Q: What chemical problem does this site pose for a binder?

A: The target, a thioredoxin-like fold domain-containing protein from Burkholderiales, offers mostly loops, where greasy side chains lie among charged ones and exposed backbone. A binder must cover the nonpolar parts without leaving buried polar groups unpaired. All structures and binding outcomes here are computed, not measured.

Q: The target sequence is: MTTATATPSESRPKASALPLPSSLKAAATSAASRGQPLVVMTTLDGCPYCEVVRNNYLLPMLKSGEIEAVQIDVLDKRRNLQDFEGELVSPADQARAWKARFTPTVLFFDARGRELAERLVGMALPDFYGAYLDARLREARAKLR

The starting design, an 86-residue minibinder, is: MTEVERYLRRARRLVRRNPGSDRAAREAFVLMLEAAQEADDEGDEELADELLAEIKRHVAEHGLDDPPIEHYLKQLEQRFKDSRNQ

In silico complex, binder last:
Amino acid sequence: MTTATATPSESRPKASALPLPSSLKAAATSAASRGQPLVVMTTLDGCPYCEVVRNNYLLPMLKSGEIEAVQIDVLDKRRNLQDFEGELVSPADQARAWKARFTPTVLFFDARGRELAERLVGMALPDFYGAYLDARLREARAKLR
Amino acid sequence: MTEVERYLRRARRLVRRNPGSDRAAREAFVLMLEAAQEADDEGDEELADELLAEIKRHVAEHGLDDPPIEHYLKQLEQRFKDSRNQ
């Protein structure tokens, strides 16, 4: 008799996850009220470089209050997410609309859904990632002033 | 100019301005991935395949044969396969 325990689990946050947004506009509006961009990380379960970016950079900065950050799973078709226009989309459809399907991709938004700095795609340069992230955050914050 | 052309121009400039730089070669690799993905998103399979081959030559020329590079090459190849099975 075969073991029936291989059922794929639903995508959901783990203990080390960034918040899952219900509304991008609401999250970005809250971030902007504090002079911060909304930082969005695209992610997939089992993506080791997603774990590096999340655990070594974004999650510590979120916990310290340095950034406002959320994540979306690029294959998640089951959850509803309000986009910047107020329409309900899946996280998967949102990632596709952004053409942000390499994971991790880190994006920087204002409350209107405009990108405030060049997105960070992938993790091919791990030694420089922190410096790139810091520069993008400075650029995004300056545009929010 | 197309998004593909913008990515490639940036990639080539990085390598030309920084000969022998591992960092520049890796930054160029990421831009070339974006170019190849853009070509595939546009449905231009011939250009996408040409760009994948160019990426592989770039990897070989600069000795970029470590796990992060292999990971993103495999991801790109899988995305080409998935888009063409639609």

Does mutating the binder's Tyr72 to Ser, in helix 4, raise, lower or preserve binding?

A: It raises predicted binding greatly. Tyrosine packs against the target's Tyr49, Gly122 and Met123 and hydrogen-bonds to the backbones of Thr103 and Met123, whereas serine only grazes Phe102 and Gly122. However, the binder's Pro68 now reaches Met123, Ile69 reaches Ala124, and Gln75 bonds to the Thr103 backbone. Removing the ring may let the helix settle better. This becomes the best design so far.

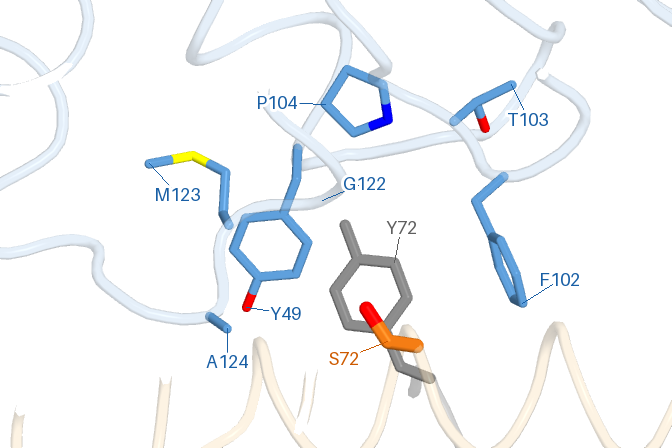
Tyr72 to Ser near target Tyr49, Gly122 and Met123, with the old side chain gray, the new one orange and target residues blue. These views use one predicted model apiece and draw its polar contacts as dashes; some don't hold up in repeat predictions, and the text doesn't count them.

Q: With Arg26 to Phe, in helix 2, does the binder become less sticky?

A: Yes, much less, by prediction. Both side chains lie against the target's Ala124 and Leu125, and the ring adds Tyr132, but only arginine can donate a hydrogen bond to the Ala124 backbone. That bond seems worth more than extra packing, so Arg26 stays.

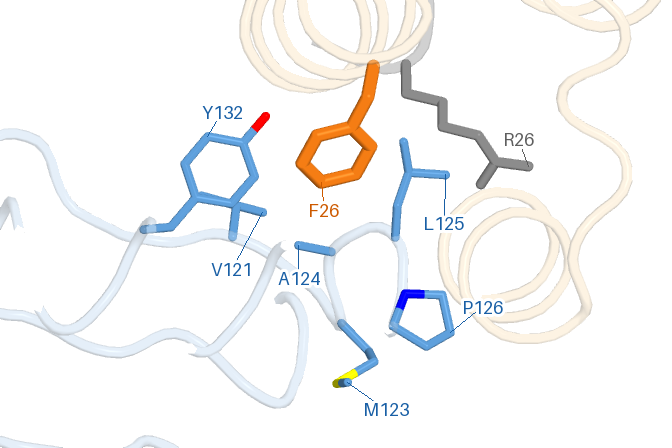
Arg26 to Phe near target Ala124, Leu125 and Tyr132.

Q: Would Gln75 to Ile, in helix 4, help or hurt?

A: It is predicted to hurt badly. Glutamine rests on the target's Phe102 and hydrogen-bonds to both the backbone and side chain of Thr103. Isoleucine cannot make such bonds, a plausible cause, though this mutant yields no reliable bound structure to inspect. Gln75 stays.

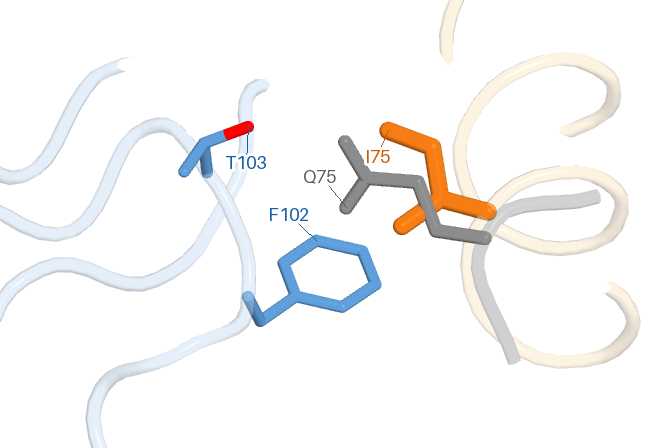
Gln75 to Ile near target Phe102 and Thr103.

Q: With Leu76 to Phe, next door, does the binder hold on as well?

A: No, it is expected to hold far less well. Either residue touches the target's Phe102, but the binder's Val30 loses Val121, and its Glu34 approaches the like-charged Glu118. The larger ring may shift the fit, and leucine is retained.

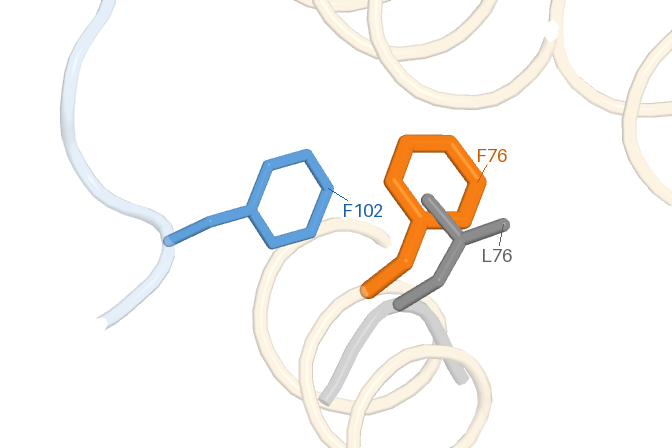
Leu76 to Phe beside target Phe102.

Q: Does His71 to Tyr, also in helix 4, raise, lower or preserve binding?

A: It raises the computed binding. Histidine contacts the target's Pro48 and Tyr49, and tyrosine extends that to Cys47, probably covering this nonpolar patch more fully. Tyr71 joins Ser72 in the best design so far.

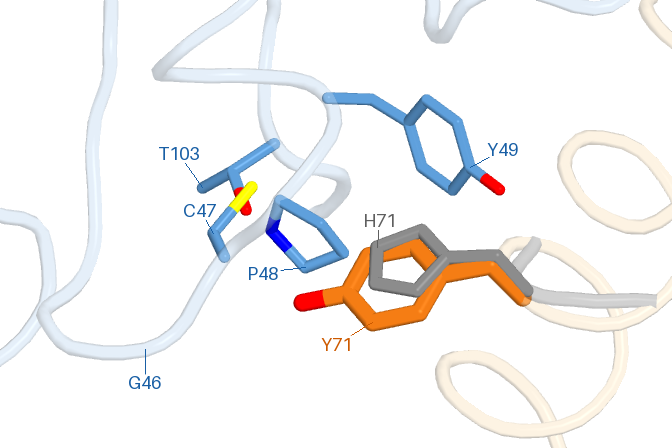
His71 to Tyr near target Cys47, Pro48 and Tyr49.

Q: Does Glu27 to Asp, in helix 2, make the binder less sticky?

A: Yes, less sticky in the prediction. Aspartate keeps the hydrogen bond to the target's Tyr132 but, one methylene shorter, loses the packing on Leu125. Length apparently matters, and glutamate remains.

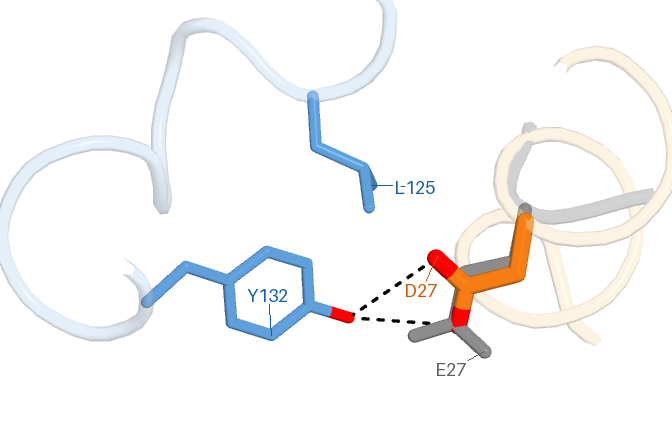
Glu27 to Asp near target Leu125 and Tyr132.

Q: Would Leu33 to Ala, further along that helix, help or hurt?

A: It is expected to hurt greatly. Leucine sits against the target's Phe102, while alanine makes no lasting contact, likely leaving a gap beside the ring. Leu33 is kept.

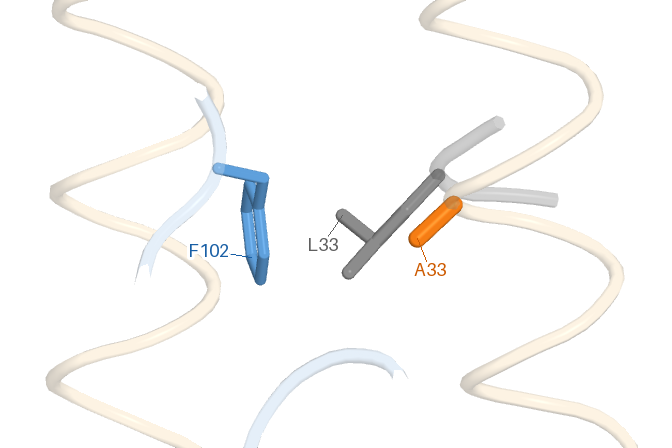
Leu33 to Ala beside target Phe102.

Q: Does the Arg26 to Glu mutant hold on as well?

A: No, its modelled grip is far weaker. Glutamate still touches the target's Ala124 and Leu125 but, like phenylalanine, lacks the bond to the Ala124 backbone. That shared loss suggests a need for a donor, and arginine stays.

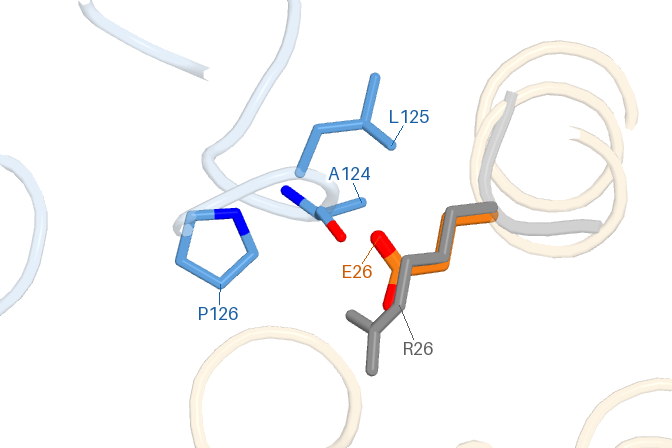
Arg26 to Glu near target Ala124 and Leu125.

Q: Does Arg79 to Lys, in helix 4, raise, lower or preserve binding?

A: It roughly preserves predicted binding. Arginine lies along the target's Arg101 and bonds to its backbone, whereas lysine finds no steady partner. The binder's Asp41 also loses its salt bridge to Arg101, while Ser72 and Gln75 gain packing. These changes may offset one another, and the mutation is not carried forward.

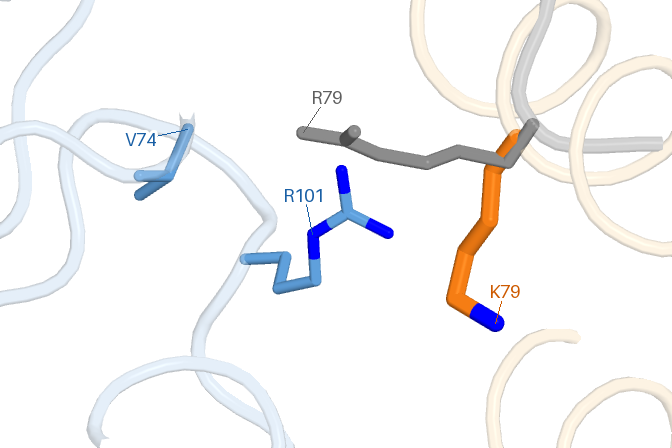
Arg79 to Lys near target Val74 and Arg101.

Q: With Phe29 to Met, in helix 2, is the binder less sticky?

A: Yes, it is predicted to be. Both residues merely brush the target's Ala124, so direct contact explains little. The binder's Arg23, Arg26 and Val30 each lose some packing, hinting that the ring helps position the helix. Phe29 remains.

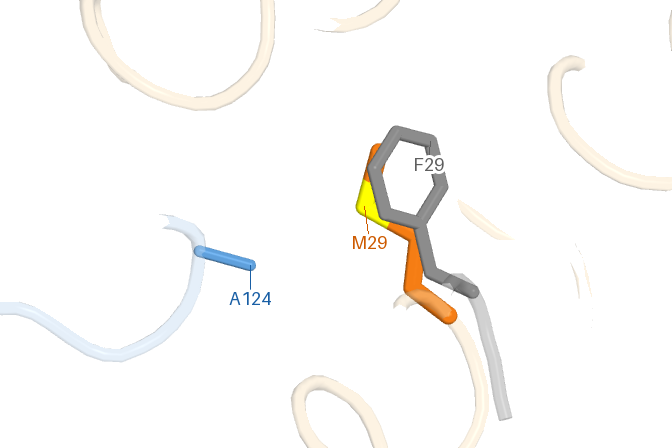
Phe29 to Met beside target Ala124.

Q: Would Gln75 to Ser help or hurt?

A: It hurts the modelled interaction severely. Serine still touches the target's Phe102 but loses the hydrogen bonding to Thr103, and the binder's Leu76 slips off Phe102. Considering isoleucine too, this position seems to need both polarity and reach, so glutamine stays.

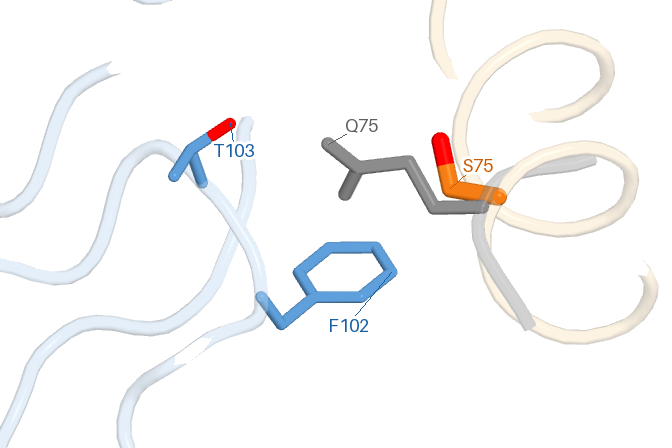
Gln75 to Ser near target Phe102 and Thr103.

Q: With Arg79 to Glu, does the binder hold on as well?

A: Yes, about as well, according to the prediction. Glutamate trades packing and a backbone bond at the target's Arg101 for the same at Phe102. Since lysine is also tolerated, charge here appears unimportant. The best design so far is unchanged.

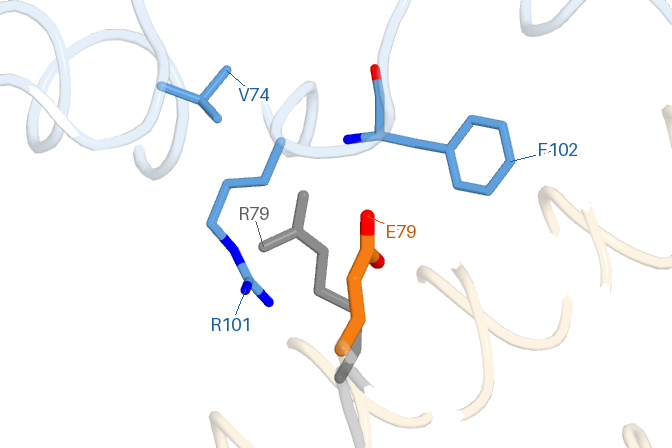
Arg79 to Glu near target Arg101 and Phe102.

Q: Does Gln37 to Ala, in helix 2, raise, lower or preserve binding?

A: It raises expected binding. Glutamine touches only the target's Phe102, while alanine meets Arg101 as well, and the binder's Glu38 gains packing on Arg101. A small side chain may let that arginine nestle closer. Ala37 enters the best design so far.

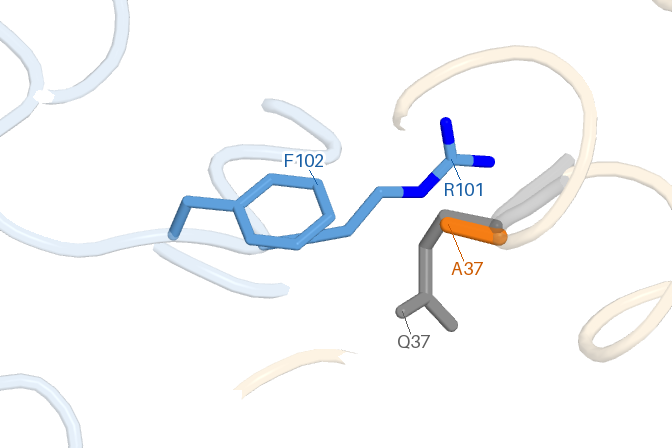
Gln37 to Ala near target Arg101 and Phe102.

Q: Does Tyr71 to Trp make the binder less sticky?

A: No, it is predicted to be about equally sticky. Tryptophan covers the same Cys47, Pro48 and Tyr49 on the target and adds a hydrogen bond to the Thr103 backbone, without evident benefit. Tyrosine is retained.

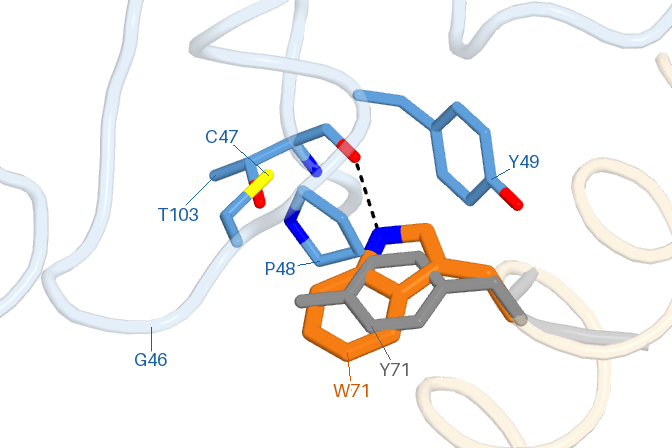
Tyr71 to Trp near target Cys47, Pro48, Tyr49 and Thr103.

Q: Would Tyr71 to Phe help or hurt?

A: Neither, really, in the prediction. Phenylalanine keeps the packing on the target's Cys47, Pro48 and Tyr49, suggesting that the ring matters and the hydroxyl is dispensable. Tyr71 stays.

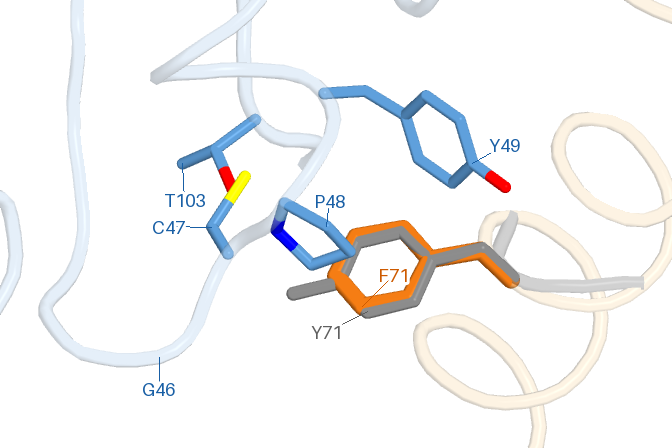
Tyr71 to Phe near target Cys47, Pro48 and Tyr49.

Q: With Glu34 to Tyr, in helix 2, does the binder hold on as well?

A: No, its computed hold is weaker. Glutamate forms a salt bridge with the target's Arg101 and touches Phe102. Tyrosine packs on both and on Val121, and hydrogen-bonds to Arg119 and the Lys99 backbone, yet apparently cannot make up for the lost charge pair. Glu34 stays.

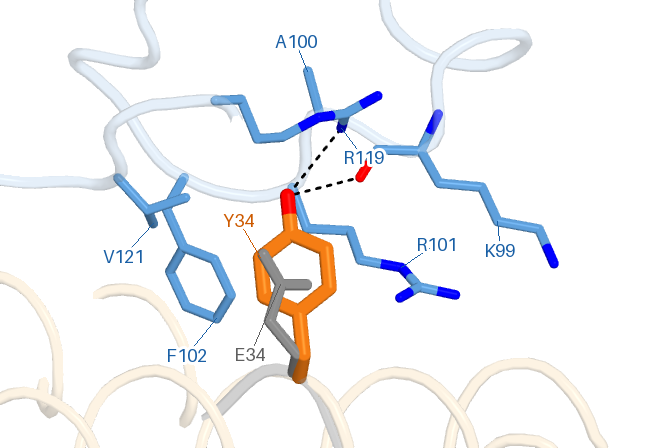
Glu34 to Tyr near target Lys99, Arg101, Phe102, Arg119 and Val121.

Q: Which design is best overall?

A: The one combining Tyr72 to Ser, His71 to Tyr and Gln37 to Ala. It is predicted to bind far better than the start, with a confidently modelled interface. Its sequence is: MTEVERYLRRARRLVRRNPGSDRAAREAFVLMLEAAAEADDEGDEELADELLAEIKRHVAEHGLDDPPIEYSLKQLEQRFKDSRNQ

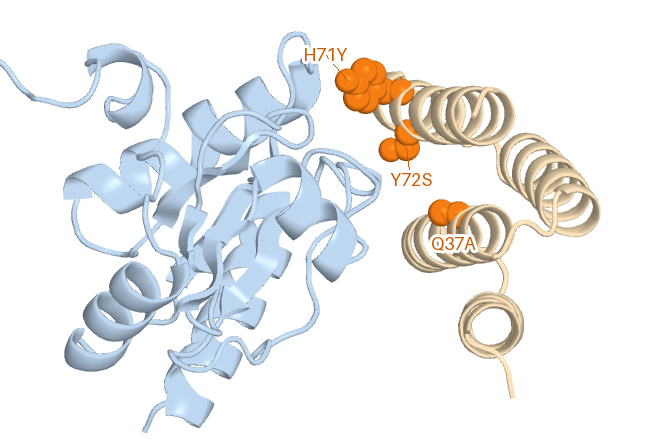
The final complex, with the target pale blue, the binder pale orange and side chains that differ from the start as orange spheres.

Q: What does this target want from a binder?

A: The predictions favor leucines at binder positions 33 and 76 against the target's Phe102, and Tyr, Phe or Trp at 71 over its Cys47, Pro48 and Tyr49. They favor polar side chains with reach: the binder's Gln75 to Thr103, Arg26 to the Ala124 backbone, and Glu27 to Tyr132 and Leu125. The binder's acidic Glu34, Glu38 and Asp41 complement the target's Arg101, with Glu38 also meeting Lys99. Small residues suit binder positions 37 and 72, Phe29 is worth keeping, and 79 is tolerant.

The predictions argue against bulky rings at 72 or 76, shortening the side chains at 27, 33 or 75, and exchanging the polar anchors at 26, 34 or 75 for hydrophobic bulk, even when that adds contacts.